The target is a VanZ family protein from Sedimentibacter.

Target sequence: MNNKLRITPWLPAAVWMLVIFYLSAQPAFASNSLSRGVTKIIVETIGKVIPLDIEMSTLNDIVSQLNHFVRKFAHFSAYAVLGVLVSYALVKNEIRGKRTIALSLAICITYAVSDELHQLFVPGRGCQLKDVIIDTSGALAGTSIYRAVNILRARH

Starting binder: MDKEEEEKFKIIIKQMKKQIKTAKKIAKALKKFIKNDDDDDDEIIETIGYLMEFQLGFLVVFF

Co-folded model of the target and the binder:
């Protein structure tokens, strides 16, 4: 039985962890300024296509709420991708069944916690339990999707 | 809509079209991977590549 660790399948997950770390290392002010600016342009453009008589204060509230939601969804989706990539690596290392989901979650949660601890040192960012919960939910979705795809592929 | 806002709108639309194109590539590559009954990693690697490209475009703005 071959018990050698296959390393090459881990490269996508490792690259994605570096991407997450790099983006998390950006100061909150700079990151939020970009996303809020893009969100504002989208909302204002929709408002011009759909003529609405909305006060500027209400428009700013809509922009702020949408921006907040989209940024949280970005956390969810980033960790959903990570969950897929870790699951891929585990399957290529002959981990199967529900063990793949459990191990993928363990790895992704460990990374999410380490990333949150790192954010204590980034200006305007802090360690938030809500983010770990969102990241964990994303990772679960990702690893579950990967398993579903493999089940579909096996039945084909 | 003034000229400055129109130009920004065109940039956003162009980027959205790129994201849709990449999403279609993901769907195509994934369908090939599901239908393929072999050990060949080409379809899964292609799917992963497009997925990471799509997600990076989104995360640069919103993460």
């Amino acid at each position: 039985m071959n018990n050698k660790l296959r390393i090459t399948p881990w490269l996508p997950a490792a690259v994605w962890m570096l991407v997450i770390f790099y983006l998390s290392a950006q100061p909150a002010f700079a990151s939020n300024s970009l996303s809020r600016g893009v969100t504002k342009i989208i909302v204002e453009t929709i408002g011009k296509v759909i003529p609405l008589d909305i006060e500027m204060s209400t428009l700013n509230d809509i922009v702020s709420q949408l921006n907040h939601f989209v940024r949280k969804f970005a956390h969810f989706s980033a960790y959903a991708v990570l969950g897929v990539l870790v699951s891929y690596a585990l399957v290529k290392n002959e981990i199967r069944g529900k063990r793949t989901i459990a191990l993928s979650l363990a790895i992704c949660i460990t990374y999410a916690v380490s990333d949150e601890l790192h954010q204590l040192f980034v200006p305007g960012r802090g360690c938030q339990l809500k983010d770990v919960i969102i990241d964990t939910s994303g990772a679960l979705a990702g690893t579950s999707i990967y398993r579903a795809v493999n089940i579909l592929r096996a039945r084909h | 809509m003034d000229k400055e806002e129109e130009e920004k709108f065109k940039i956003i639309i162009k980027q959205m079209k790129k994201q849709i194109k990449t999403a279609k590539k993901i769907a195509k590559a994934l369908k090939k991977f599901i239908k393929n009954d072999d050990d060949d990693d080409d379809e899964i690697i292609e799917t992963i590549g497009y997925l990471m490209e799509f997600q990076l475009g989104f995360l640069v703005v919103f993460f």

All structures and binding changes described here come from computational prediction, and none has been measured.

The first mutant is D38S, in the binder's loop, where the aspartate makes a backbone hydrogen bond to the target's R153. D38S is expected to lower affinity for the target. The mutant cannot be placed with confidence, so its contacts offer no explanation. The starting design remains the baseline, the best design so far.

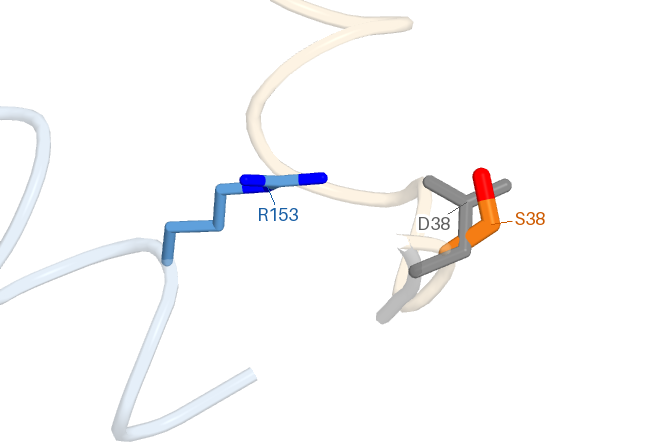
D38S near the target's R153, with the old side chain gray, the new one orange and target residues blue. Throughout, dashed lines are the polar contacts of just the one model drawn; the description keeps to bonds found in a majority of the models.

K8E reverses a charge in the binder's first helix, where the lysine rests against the target's I41. The change seems to hurt predicted binding badly. No reliable pose emerges. Lysine's long hydrocarbon stem may suit an isoleucine neighbor better than the shorter glutamate does.

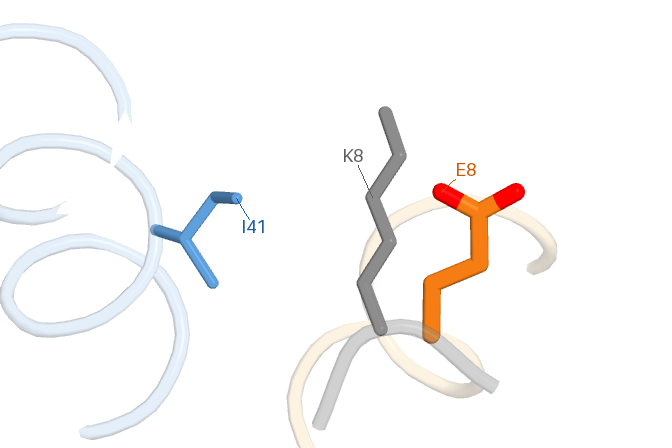
K8E beside the target's I41, with the mutant laid onto the earlier pose.

L30F/D40F replaces a first-helix leucine that packs against the target's V149 and a loop aspartate that grazes its R153. Against the baseline, the pair is predicted to make a far better binder. The pose shifts, and F30 meets the target's P12, V15, W16 and L85. The binder's F33 leaves V149 and R153 for T8, P12 and Y88, while its I12 loses I41. F40 still only brushes R153. Aromatic rings settling on a broad nonpolar patch probably explain the gain, though neither edit is tested alone. Both are carried into the new baseline.

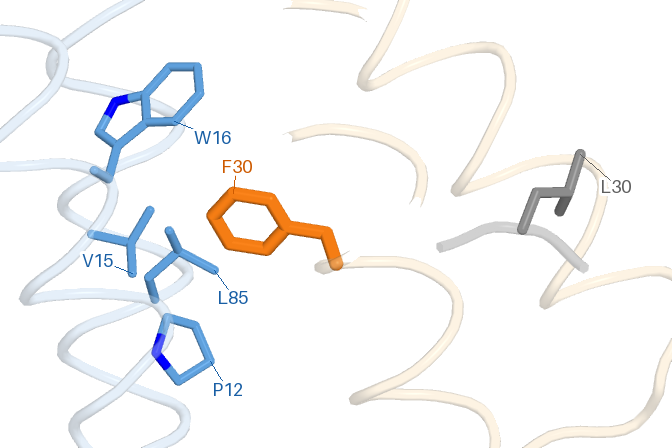
L30F with the target's P12, V15, W16 and L85, the old binder laid onto the new pose.

D37T alters a loop aspartate that hydrogen-bonds to the target's Y88 and forms a salt bridge with its K92. This mutant is predicted to bind less avidly than the baseline. The threonine touches the target's T8 instead, and the binder also loses the F33 contact with Y88 and the D39 backbone bond to R153. A neutral side chain cannot replace the charge pair, which may help hold the loop in position.

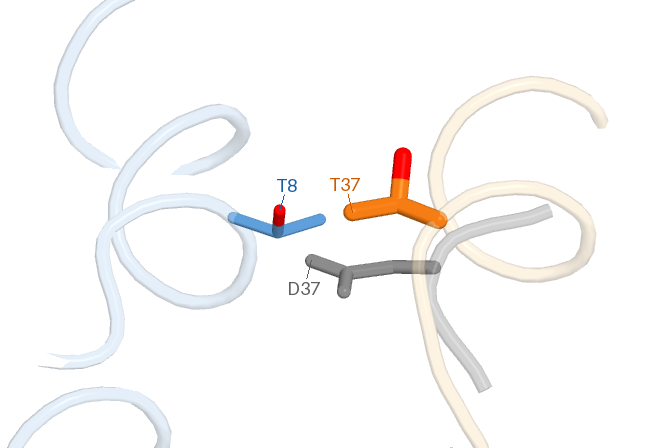
D37T beside the target's T8, the old binder laid onto the new pose.

D39E/F58W lengthens a loop residue that engages the target's K92 and R153, and enlarges a second-helix ring lying on its V70, F73 and A74. As a variant of the baseline, it is predicted to be a much weaker binder. Both new residues keep the old partners, and the binder's Q55 even gains a hydrogen bond to the backbone of the target's S77. The contacts do not explain the loss.

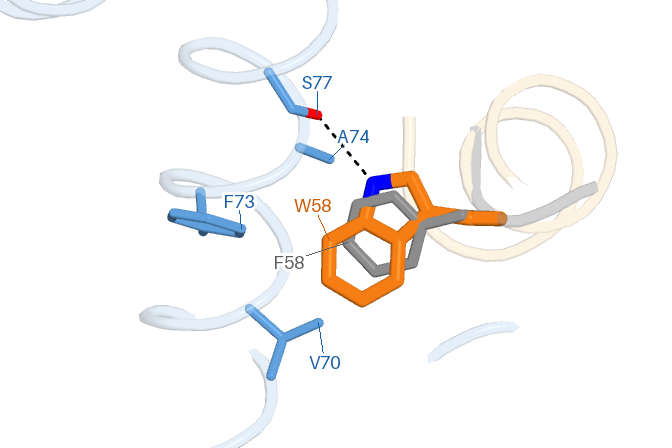
F58W among the target's V70, F73, A74 and S77.

F30W/L59F enlarges two binder residues: F30, on the target's P12, V15, W16 and L85, and L59, in the second helix against its W16, L23, A74 and A78. The expected effect on affinity is strongly detrimental. There is no trustworthy pose to inspect. Either larger ring could overfill a site that is already snug.

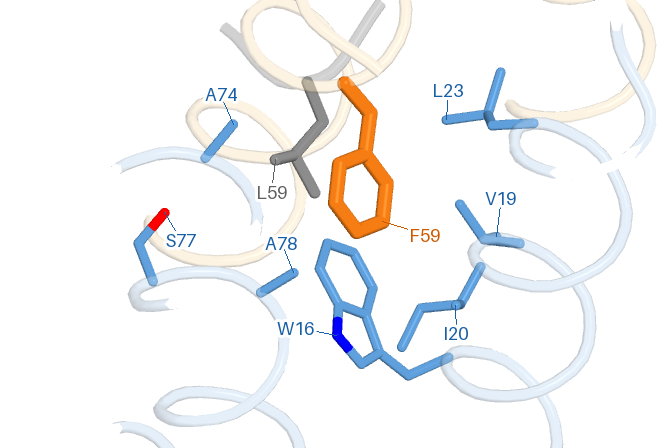
L59F with the target's W16, L23, A74, A78 and their neighbors.

I34F changes a first-helix isoleucine that has no consistent target contact in the baseline. The edit is expected to raise affinity. F34 reaches the target's P12 and Y88, and the binder's F40 now packs against Y88 too. The longer, flat side chain appears to close a gap, since proline and tyrosine both make good partners for an aromatic ring. I34F joins the baseline.

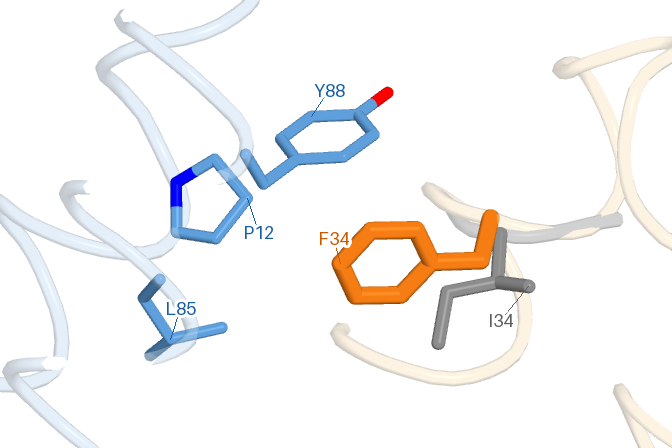
I34F with the target's P12, L85 and Y88.

I12T puts a smaller, polar residue in the first helix, where the isoleucine lies against the target's L34. The change seems to do serious harm to predicted binding. T12 sits by the target's G37, V38 and I41 instead. The binder's M16 moves from L34 to V38, and its Q19 loses both its packing and its hydrogen bond with the target's Y22. The helix appears to slip without its hydrophobic hold on L34.

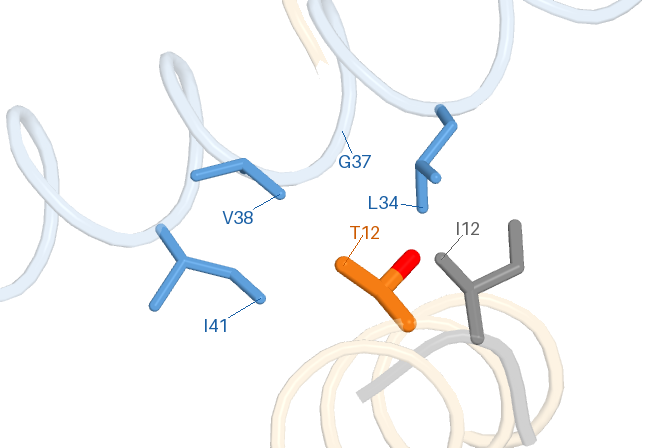
I12T with the target's L34, G37, V38 and I41, the old binder laid onto the new pose.

F9D/I12T repeats that edit and also replaces the first-helix phenylalanine that rests on the target's G37. Against the baseline, it is predicted to leave a far poorer binder. The same contacts with L34 and Y22 disappear. D9 touches the target's I41, and both it and the binder's E5 lie near the target's E44. Like charges may repel here, but I12T alone already produces a large predicted loss.

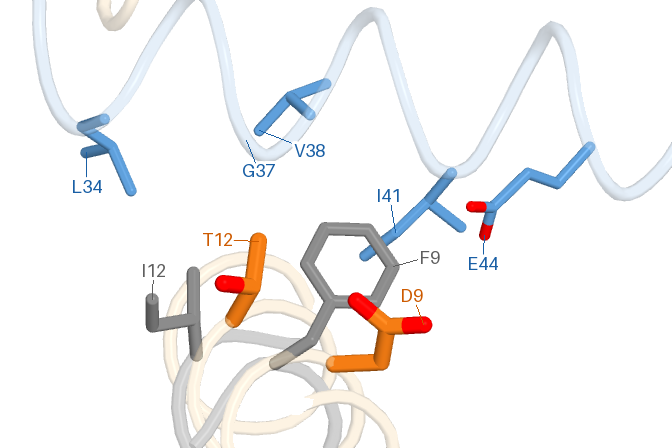
F9D/I12T with the target's L34, G37, V38, I41 and E44, the old binder laid onto the new pose.

M52V/F62V shrinks two second-helix residues: M52, against the target's W16, and F62, against its S35, V38 and V70. The mutant is expected to bind far less avidly than the baseline. V52 hardly reaches W16, and V62 contacts V70, R71 and A74 but neither S35 nor V38. The binder's F63 also loses the target's A78. Valine is probably too short at one or both sites, and its branching near the backbone is less favorable in a helix.

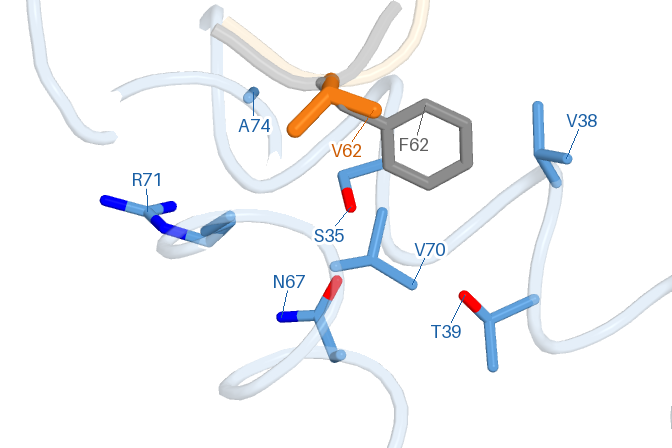
F62V among the target's S35, V38, V70, R71, A74 and nearby residues.

F33L removes a first-helix ring that spans the target's T8, L11, P12 and Y88. Relative to the baseline, it is predicted to be a weaker binder. Leucine keeps L11 and P12 and adds V15, but misses T8 and Y88. Farther along the helix, the binder's M16 loses the target's L34 and its Q19 loses Y22. Being hydrophobic seems insufficient here without the ring's breadth.

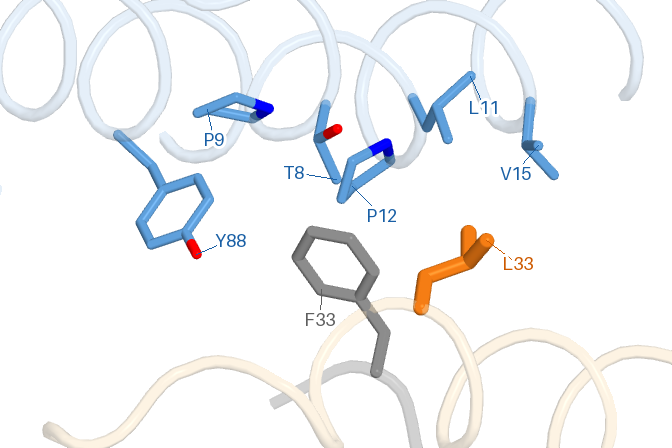
F33L with the target's T8, L11, P12, V15 and Y88, the old binder laid onto the new pose.

F30K/L56I replaces the binder's ring on the target's P12, V15 and L85, along with a second-helix leucine on its W16 and V19. The predicted effect on affinity is severely detrimental. The mutant finds no dependable pose. Putting a charge on a nonpolar patch is a plausible cause, although the altered branching at position 56 could also contribute.

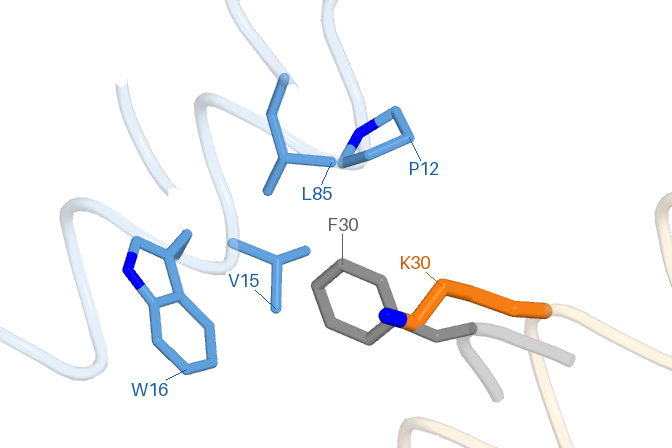
F30K with the target's P12, V15, W16 and L85, the mutant laid onto the earlier pose.

Q19K changes a first-helix glutamine that both packs against the target's Y22 and hydrogen-bonds to it. The edit is expected to leave affinity about the same. Lysine keeps the packing and bonds to the target's Q26 instead, so one long polar side chain apparently substitutes for another. The baseline keeps Q19.

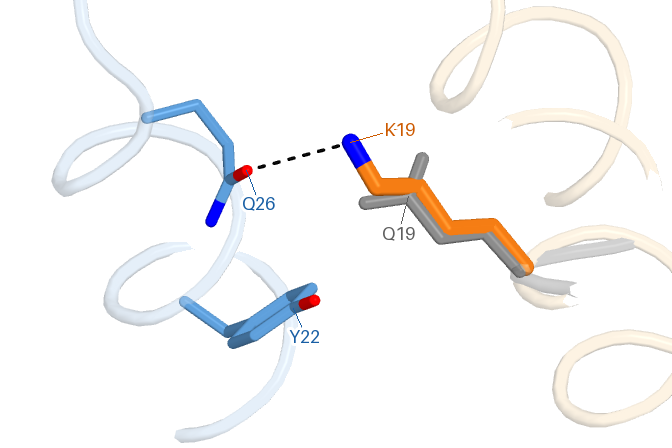
Q19K with the target's Y22 and Q26.

D37V/L59Y replaces the loop aspartate paired with the target's Y88 and K92, and the leucine nestled among its W16, L23, A74 and A78. The combination seems to hurt predicted binding greatly. Its placement is uncertain. Valine can make neither of the aspartate's polar interactions, and tyrosine brings bulk and a hydroxyl to a nonpolar site, so either could be responsible.

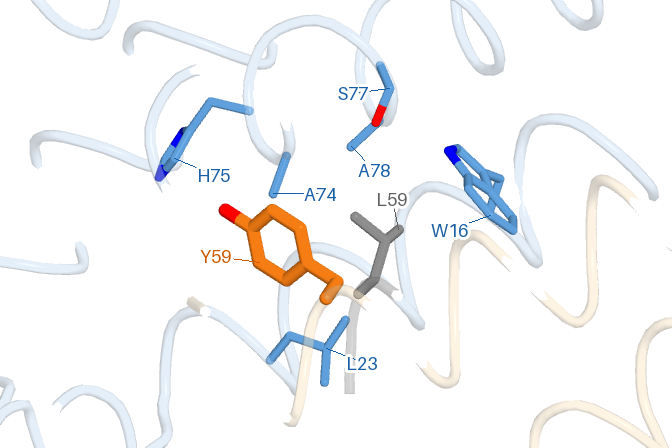
L59Y with the target's W16, L23, A74, A78 and their neighbors, the mutant laid onto the earlier pose.

D37P/M52K changes that same partner of Y88 and K92, together with the binder's methionine on the target's W16. Against the baseline, it is predicted to give a much poorer binder. Again the pose is unresolved. Proline removes the charge and constrains the loop, while lysine adds a charge beside a largely nonpolar surface. Their effects cannot be separated.

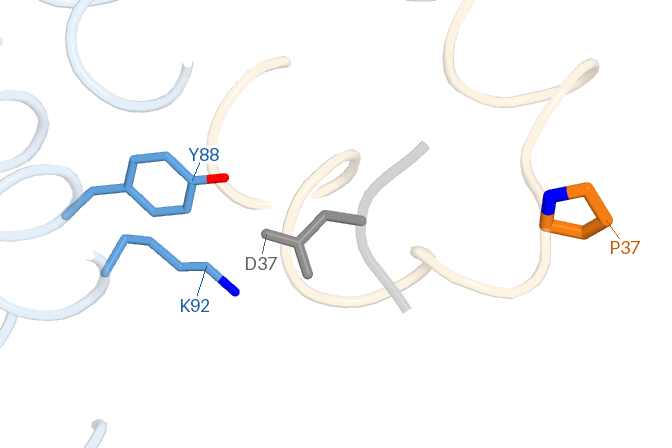
D37P near the target's Y88 and K92, the mutant laid onto the earlier pose.

F9D, now alone, removes the binder's ring from the target's G37. This mutant is predicted to bind less avidly than the baseline, though the drop is smaller than with I12T included. D9 lies against the target's I41 and close to its negative E44. The binder's I12 shifts toward G37, V38 and I41, while M16 loses L34 and Q19 loses Y22. Both repulsion and the loss of a flat cover for the glycine may contribute.

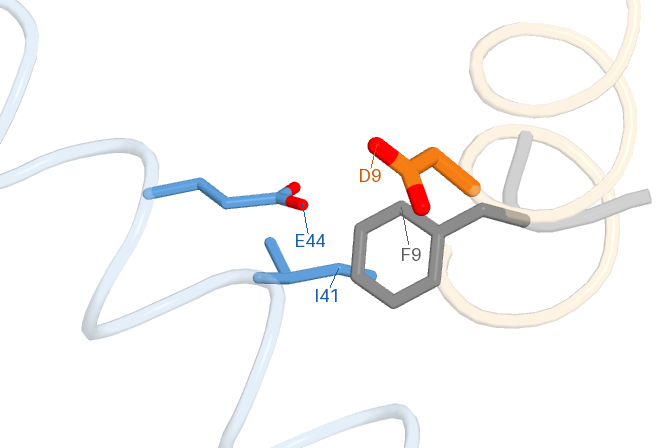
F9D with the target's I41 and E44, the old binder laid onto the new pose.

F9Y adds just a hydroxyl to the ring on the target's G37. As a variant of the baseline, it is predicted to be a weaker binder. Y9 packs against the target's I41 and hydrogen-bonds to E44, but the binder's E5 comes near that same acid, and the M16 and Q19 contacts with L34 and Y22 are lost again. Since neutral tyrosine also fares worse, charge at position 9 cannot be the whole story. Both substitutions seem to draw the helix out of its better position.

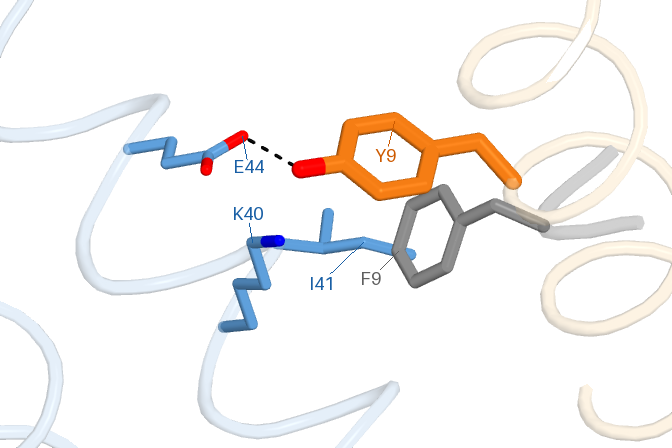
F9Y with the target's K40, I41 and E44, the old binder laid onto the new pose.

The best design overall is L30F/I34F/D40F, with a confidently modelled interface and far better predicted binding than the start.

Final binder: MDKEEEEKFKIIIKQMKKQIKTAKKIAKAFKKFFKNDDDFDDEIIETIGYLMEFQLGFLVVFF

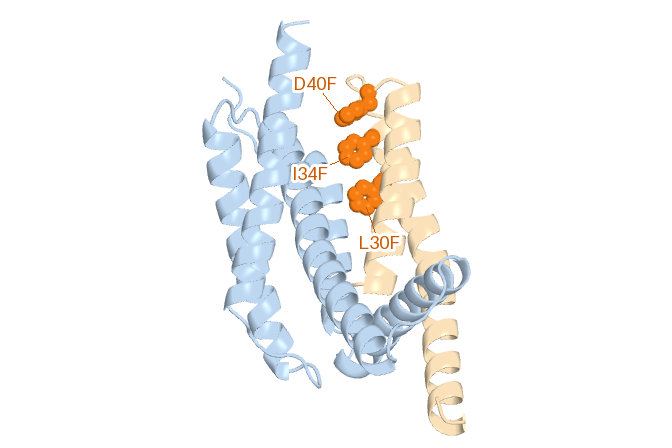
The final complex, with the target pale blue, the binder pale orange and the side chains that differ from the start as orange spheres.

The predictions favor a cluster of phenylalanines at binder positions 30, 33, 34 and 40, covering the target's surface around P12, V15, L85 and Y88. The evidence is most direct at 33 and 34, where single edits favor the ring over leucine and isoleucine. Earlier in the first helix, they favor nonpolar F9 on the target's G37, and I12 and M16 on its L34. Position 19 accepts glutamine or lysine beside Y22. In the loop, they favor aspartate at 37, facing Y88 and K92, with D39 also pairing with K92.

The second helix and the binder's tip supply a long, mostly hydrophobic face: M52, L56 and L59 around the target's W16, F58 and F62 around V70, and F63 against L23, H75 and A78, with Q55 hydrogen-bonding to S77. Edits on this face come only in pairs, so individual preferences are less certain, but every such pair is predicted to bind far worse. The predictions argue against resizing these side chains, putting charges on the nonpolar patches, bringing acids near the target's E44, or gaining a hydrogen bond at the cost of established packing.